# Side-chain swaps in an antibody Fv against the diacylglycerol kinase delta PH domain

Target, the PH domain of mouse diacylglycerol kinase delta: TILKEGMLTKQNNSFQRSKRRYFKLRGRTLYYAKTAKSIIFDEVDLTDASVAESSTKNVNNSFTVITPCRKLILCADNRKEMEDWIAALKTVQN

Starting Fv, numbered sequentially along each chain: VH: QVQLQQSGAELVKPGASVKLSCKASGYTFTGDDMYWVKQRPGQGLEWIGEIEPVFGETNFNEKFKSKATLTVDKSSSTAYMQLSSLTSEDSAVYYCTREDPGGYWGQGTLVTVSA VL: DIQMTQSPASLSVSVGETVTITCRASENVGDYLAWYQQKQGKSPQLLVYAADSLADGVPSRFSGSGSGTQYSLKINSLQSEDFGSYYCQHMHGDRSTFGGGTKLEIK

Predicted complex (target, then binder):
């Protein structure tokens, strides 16, 4: 039921602050929390989402998830993880 | 259109507490952090602290760590700051603002601490 | 906390002149530096973020520059609406500090 999960760095839009968050992709919903064990999650509905590798100043392995309501700038620990996340997210777009 | 609407002016006695509010509209409240700024009359800006609205994570300037408490109510898209043990040095305008390139600020709330 | 030393504290200039305001951080703040304008009696307004990125709606006569511990705000060809107070702010790490401010007055 979980398509992909793991830690990603989530960027702050305005001031380039970032935080480590645990992400879970299940169905058409991307969940994230402070840790893998947290019972409190934020939810991002991926209906009409787009996902692509992004160029972010001073940041490697960055990709962006855009929905009608949200824009998430996320950074993986390495290029393989970034590509794996992009691939997983694209499976729910179709 | 993004708006941050702050609560009205407060006149309070020394030693009391006050809770200020900042209601957000025109954007997804849980998408960005909210921070608070103090400005005493004729003085510069002081960063008080910030709160992440989903999980309640906070960071404070050490000066304000025991003075201010930050909370959010996600259902009403409202951030709160409580100031405790008020003294005359707490008399100031307090602003809320969100962390985004739009640079939106609330209109400020005047707090006057008077015996 | 990182200290921000802003200079000059005040400046008296004429419309049409070019002004530079500087801000020095006690530690490297990377590009996590913003500039604000505040008119008397009003809320601050963001001018520049990430050291050199103009905020939405800010005229191109404003520009930010710098890196590490040294940052500047430049205002080309001052207009009458540019007079007021200016502040830098770092957002490095989990804390933030404002500079002491620069009051820009008409000569």
């Amino acid at each position: 039921t979980i398509l992909k999960e793991g830690m990603l760095t989530k960027q702050n839009n305005s001031f380039q602050r970032s935080k480590r968050r645990y992400f879970k992709l299940r169905g058409r919903t991307l969940y994230y929390a402070k840790t893998a064990k947290s019972i409190i999650f934020d939810e991002v509905d991926l209906t009409d989402a787009s996902v692509a590798e992004s160029s972010t100043k001073n940041v490697n392995n960055s990709f962006t998830v855009i929905t009608p309501c949200r824009k998430l700038i996320l950074c993986a620990d390495n290029r393989k993880e970034m590509e794996d996340w992009i691939a997983a997210l694209k499976t729910v777009q179709n | 259109q993004v708006q941050l609407q702050q609560s009205g002016a407060e006149l309070v006695k020394p030693g009391a507490s006050v809770k200020l509010s900042c209601k957000a509209s025109g954007y997804t409240f849980t998408g960005d952090d909210m921070y608070w700024v103090k400005q005493r009359p004729g003085q510069g800006l002081e960063w008080i602290g910030e709160i992440e609205p989903v999980f309640g994570e906070t960071n404070f300037n050490e000066k304000f760590k025991s003075k201010a408490t930050l909370t959010v109510d996600k259902s009403s898209s409202t951030a709160y700051m409580q100031l405790s043990s008020l003294t005359s040095e707490d008399s100031a305008v307090y602003y809320c603002t969100r962390e985004d390139p739009g640079g939106y600020w609330g209109q400020g709330t005047l707090v006057t601490v008077s015996a | 906390d990182i200290q921000m030393t802003q200079s000059p504290a005040s400046l008296s200039v004429s419309v049409g002149e070019t002004v530079t305001i500087t801000c020095r951080a006690s530690e490297n703040v990377g590009d996590y530096l913003a500039w604000y304008q505040q008119k008397q009696g009003k809320s601050p307004q963001l001018l520049v973020y990430a050291a050199d990125s103009l905020a939405d709606g800010v005229p191109s006569r404003f520009s930010g520059s710098g890196s590490g511990t040294q940052y500047s705000l430049k205002i080309n060809s001052l207009q009458s609406e540019d007079f007021g107070s200016y502040y830098c702010q770092h957002m490095h790490g989990d804390r933030s500090t404002f500079g002491g401010g620069t009051k820009l007055e008409i000569k």

All structures here are computed rather than measured, so every effect on binding is a prediction.

## E to S at VH position 50, Y to M at VL position 32

Our model suggests that introducing VH S50 and VL M32 leaves recognition of the target about the same. In CDR-H2, serine trades a salt bridge with target R17 for a hydrogen bond, and VH Y35 adds another, perhaps compensating. In CDR-L1, methionine lies against target F15 and Q16 as tyrosine does. The starting design remains the parent sequence.

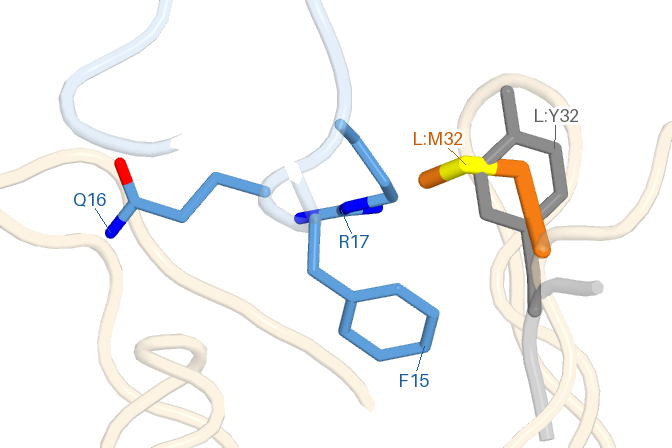
Y to M at VL position 32 near target F15, Q16 and R17, with the old side chain gray, the new one orange and target residues blue. Each close-up shows one of several predicted models, with close polar atoms joined by dashes; the text goes by what most predictions agree on, which may be fewer bonds.

## E to D at VH position 57, R to K at VH position 98

For VH D57 with K98, the model expects binding to hold. The shorter acid in CDR-H2 pairs with target K34 instead of R21, while VH E52 gains a salt bridge to target K19. Neither residue at VH 98 contacts the target consistently. The parent sequence stays.

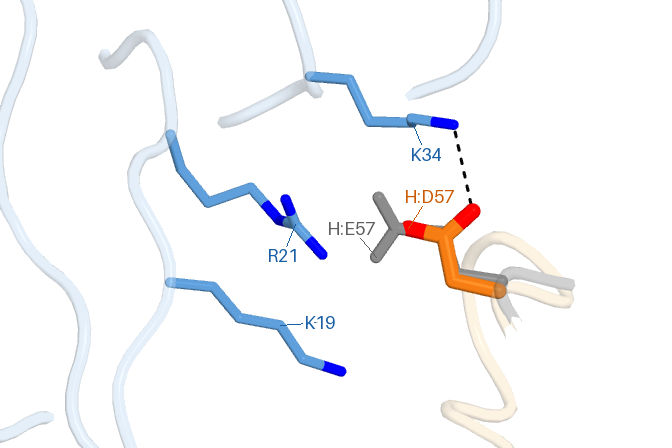
E to D at VH position 57, with target K19, R21 and K34.

## E to H at VH position 57, Y to V at VL position 32

Here VH H57 with VL V32 lowers predicted binding sharply, and the candidate is dropped. No reliable bound structure emerges. Histidine removes the acid facing target R21, and valine may be too short to cover target F15 and Q16, but either explanation is an inference.

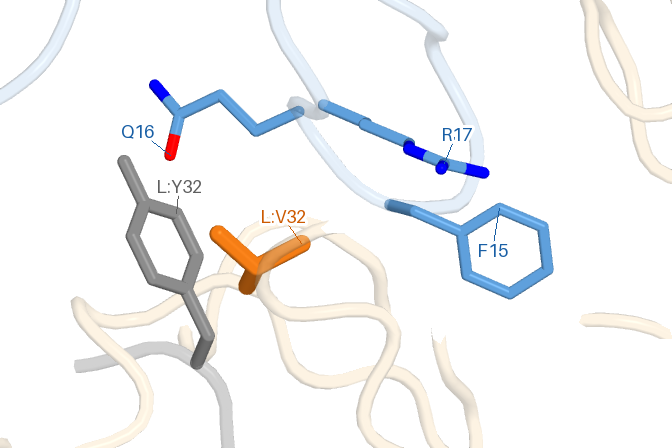
Y to V at VL position 32, with target F15, Q16 and R17.

## D to K at VH position 100, D to A at VL position 94

The candidate with VH K100 and VL A94 is predicted to bind about as well as the parent sequence, which stays. Before and after, VH 100 only grazes the target loop around F15, and VL 94 only grazes target R17. Such marginal contact may explain why even a charge reversal passes.

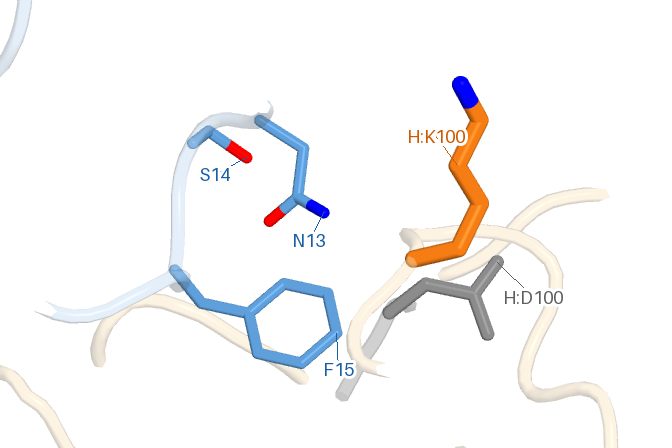
D to K at VH position 100, with target N13, S14 and F15.

## E to V at VH position 99, R to S at VL position 95

Our model suggests that VH V99 with VL S95 enhances recognition. In CDR-H3, valine gives up a hydrogen bond to target N12 but stays against F15, a ring suited to nonpolar neighbors. VL Y49 now meets that ring too, although VH D33 loses its salt bridge to target K19. Serine keeps the backbone hydrogen bond to target R17 while removing a positive charge. Either swap could be responsible, and both enter the parent sequence.

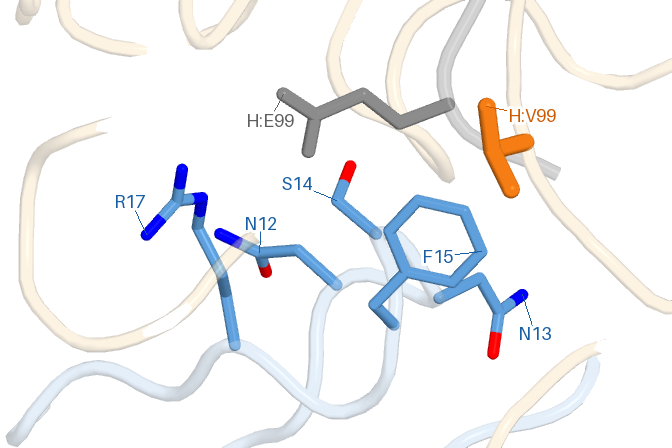
E to V at VH position 99, with target N12, N13, S14, F15 and R17.

## E to D at VH position 57, M to H at VL position 91

For VH D57 with VL H91, the model expects binding to fall, so neither is kept. VH E57 now bridges both target R21 and K34, whereas aspartate reaches only K34. In CDR-L3, histidine still lies against target F15 and R17, but VL Y49 loses contact with F15. D57 was tolerated earlier, which casts suspicion on histidine, though the parent sequence has since changed.

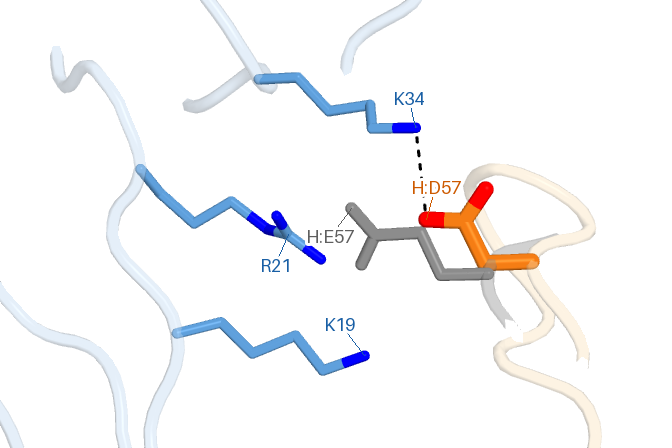
E to D at VH position 57, with target K19, R21 and K34.

## E to D at VH position 52, V to E at VH position 99

Here VH D52 with E99 lowers predicted binding greatly, leaving no dependable pose, and the parent sequence stands. Aspartate may be too short to preserve the salt bridge from VH 52 to target R21. Glutamate returns a charge beside target F15, but the starting design accommodates it, so it is unlikely to be the whole explanation.

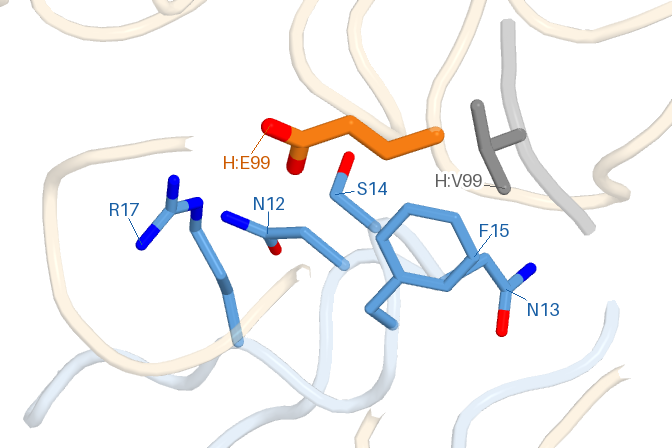
V to E at VH position 99, laid onto the earlier design's pose, with target N12, N13, S14, F15 and R17.

## T to A at VH position 28, M to R at VL position 91

With VH A28 and VL R91, the candidate is predicted to bind much as before and is not adopted. In CDR-H1, alanine loses threonine's hydrogen bond to the target C69 backbone and its contact with R70. Arginine stays against target F15 and hydrogen-bonds to its backbone, but brings positive charge close to target R17. VH D33 regains its salt bridge to target K19, so gains and losses may cancel.

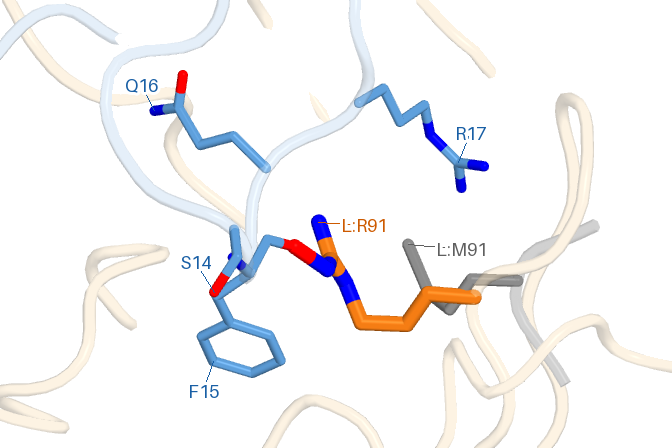
M to R at VL position 91, with target S14, F15, Q16 and R17.

## G to Y at VH position 31, Y to R at VL position 32

Our model suggests that VH Y31 with VL R32 greatly enhances recognition. Where glycine only brushes the target, tyrosine rests against R70, and its backbone hydrogen-bonds to target N12 and Q16. At VL 32, simple packing against target Q16 gives way to hydrogen bonds with the backbone of S14, F15 and Q16. Arginine's long reach and multiple donors suit such an exposed loop. VH T28 loses its contacts, while VH D33 again pairs with target K19. Both swaps join the parent sequence, their separate contributions unresolved.

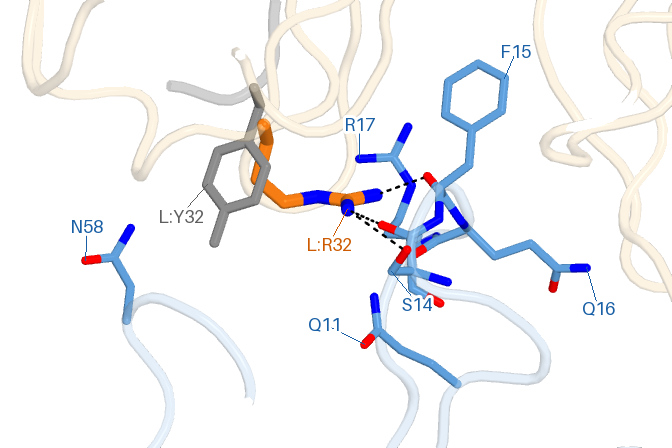
Y to R at VL position 32, with target Q11, S14, F15, Q16, R17 and N58.

## V to P at VH position 99, D to R at VL position 94

For VH P99 with VL R94, the model expects binding to fall. Proline preserves valine's packing on target F15 and Q16 and adds a backbone hydrogen bond, while VL 94 still only skims target R17. These contacts do not explain the decline, though backbone strain or charge repulsion could. The parent sequence stays.

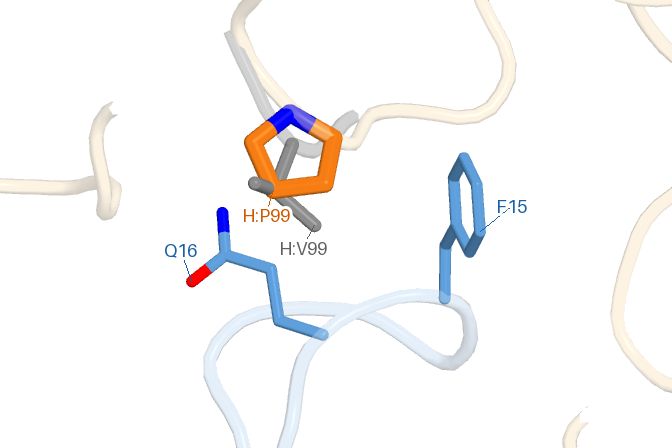
V to P at VH position 99, with target F15 and Q16.

## F to D at VH position 55, D to L at VL position 52

Here VH D55 with VL L52 lowers predicted binding steeply, and both are discarded. Phenylalanine nestles among target R21, Y32, A33, K34, I40 and F41. Aspartate hydrogen-bonds to target Y32 but abandons that broad packing and sits near the like-charged target D42. Leucine loses a salt bridge to target K57, and the whole pose shifts. Removing the ring is the likelier cause, though it is not tested alone.

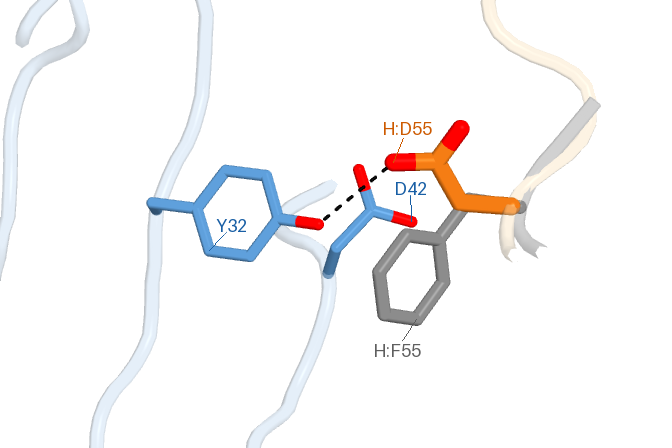
F to D at VH position 55, with the old binder laid onto the new pose beside target Y32 and D42.

## V to W at VH position 99, G to D at VL position 93

The candidate with VH W99 and VL D93 is predicted to bind less well and is set aside. Tryptophan lies against target Q16 and R17 instead of F15 and Q16, suggesting a poor fit for its bulk. Aspartate keeps the backbone hydrogen bond to target R17 without gaining a salt bridge, and may restrict a loop that glycine leaves flexible.

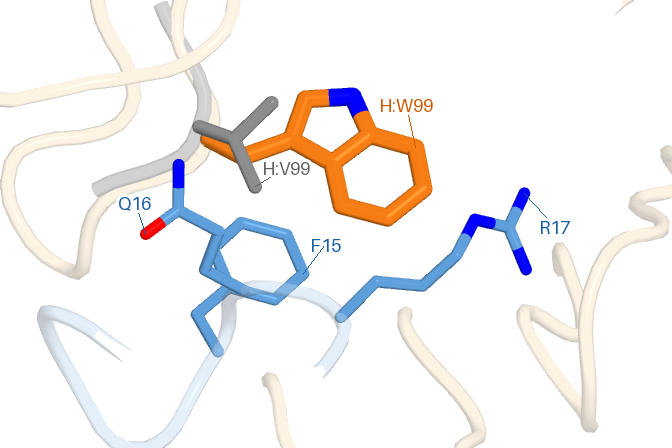
V to W at VH position 99, with target F15, Q16 and R17.

## D to L at VH position 32, V to Q at VH position 99

Our model suggests that VH L32 with Q99 has little effect on recognition. Leucine replaces hydrogen bonds to target N13 and Q16 with packing on Q16. Glutamine retains contact with target F15 and adds a backbone hydrogen bond to Q16, so VH 99 apparently need not be strictly nonpolar. VH E52 loses its salt bridge to target R21. The parent sequence is unchanged.

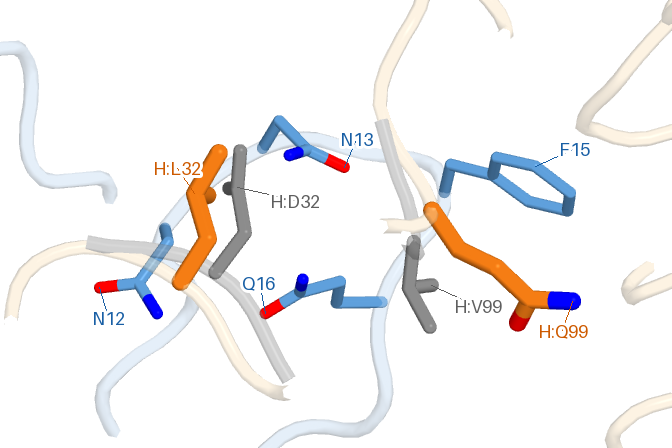
V to Q at VH position 99 and D to L at VH position 32, with target N12, N13, F15 and Q16.

## D to N at VH position 100, A to K at VL position 50

For VH N100 with VL K50, the model expects binding to rise, and both enter the parent sequence. Old and new residues alike make only glancing contact, VH 100 with target N13 and F15, and VL 50 with target S14. VL D31 and D52 even lose their bonds to target N58 and K57, respectively. The contacts leave this gain unexplained.

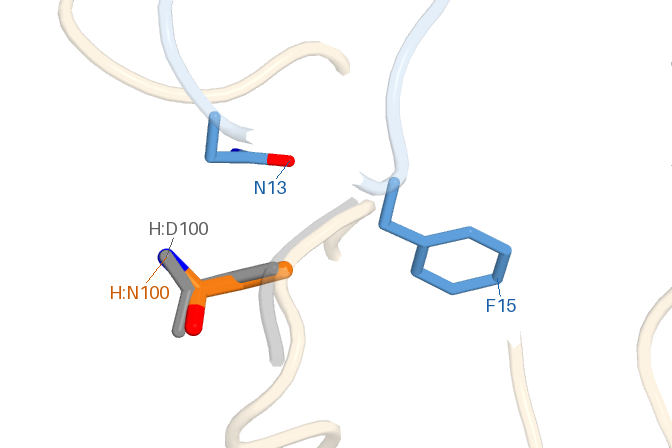
D to N at VH position 100, with target N13 and F15.

## Y to D at VH position 31, D to Q at VH position 32

Here VH D31 with Q32 lowers predicted binding, so the parent sequence stands. Aspartate forms a salt bridge with target R70 but lacks tyrosine's packing there and its backbone hydrogen bond to target Q16. Glutamine loses the hydrogen bond to target N13. The new charge pair apparently cannot repay these losses.

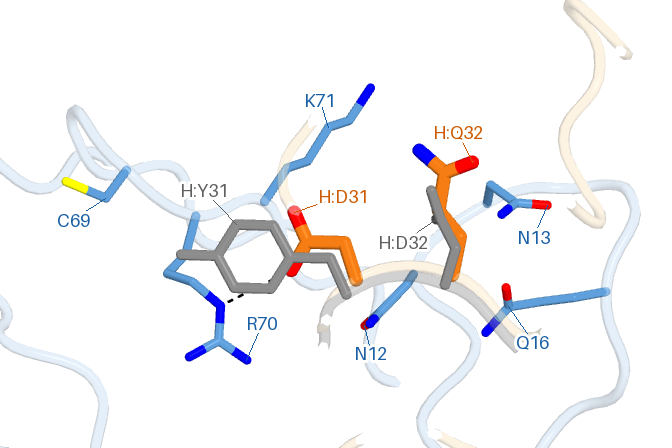
Y to D at VH position 31 and D to Q at VH position 32, with target N12, N13, Q16, C69, R70 and K71.

## E to W at VH position 52, P to S at VH position 101

With VH W52 and S101, the candidate is predicted to bind far more weakly and is not kept. Tryptophan still lies against target K19 but cannot form a salt bridge to R21. Serine gives up proline's packing on target N13 and F15, and VL L46 also loses F15. The salt bridge disappeared earlier without a net penalty, so tryptophan's bulk or the loss of proline may matter more.

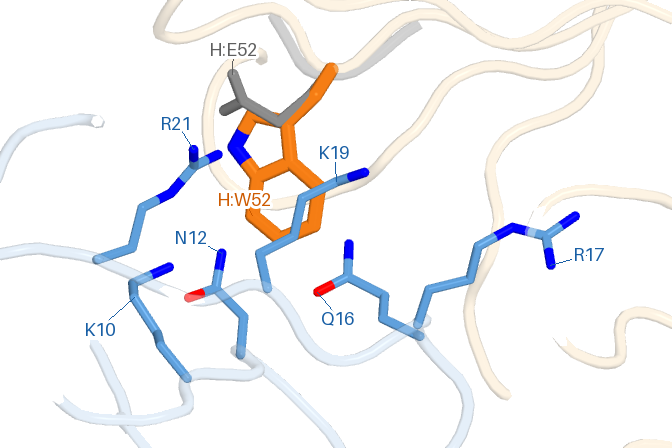
E to W at VH position 52, with target K10, N12, Q16, R17, K19 and R21.

## The final sequence and what the target wants

The best design carries Y31, V99 and N100 in VH, and R32, K50 and S95 in VL. It is predicted to bind far better than the start, with a confidently modeled interface.

Final sequence: VH: QVQLQQSGAELVKPGASVKLSCKASGYTFTYDDMYWVKQRPGQGLEWIGEIEPVFGETNFNEKFKSKATLTVDKSSSTAYMQLSSLTSEDSAVYYCTRVNPGGYWGQGTLVTVSA VL: DIQMTQSPASLSVSVGETVTITCRASENVGDRLAWYQQKQGKSPQLLVYKADSLADGVPSRFSGSGSGTQYSLKINSLQSEDFGSYYCQHMHGDSSTFGGGTKLEIK

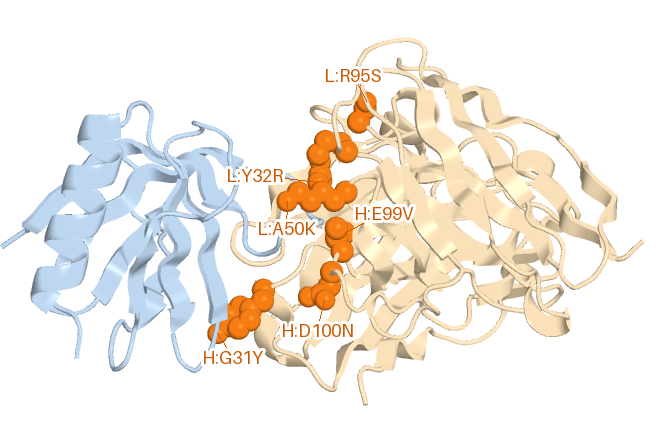
The final complex, with the target pale blue, the binder pale orange and side chains that differ from the start as orange spheres.

Because the swaps come in pairs, preferences at single positions remain inferences. The predictions favor enclosing target F15 with compact VH V99 and P101, alongside VL A34, L46, Y49 and M91. The surrounding loop suits hydrogen bonds from VL R32 and from the backbones of VH 31 and VL 91, 93 and 95. They also favor aromatic rings at VH 55, beside target Y32, I40 and F41, and at VH 31, against target R70. Acids at VH 33, 50, 52 and 57 complement target K19, R17 and R21, although individual salt bridges can be traded.

The predictions argue against an acid in place of either ring, proline or tryptophan at VH 99, and replacing VH E52 or P101. They favor retaining VH N100 and VL K50 together, for reasons the contacts do not reveal.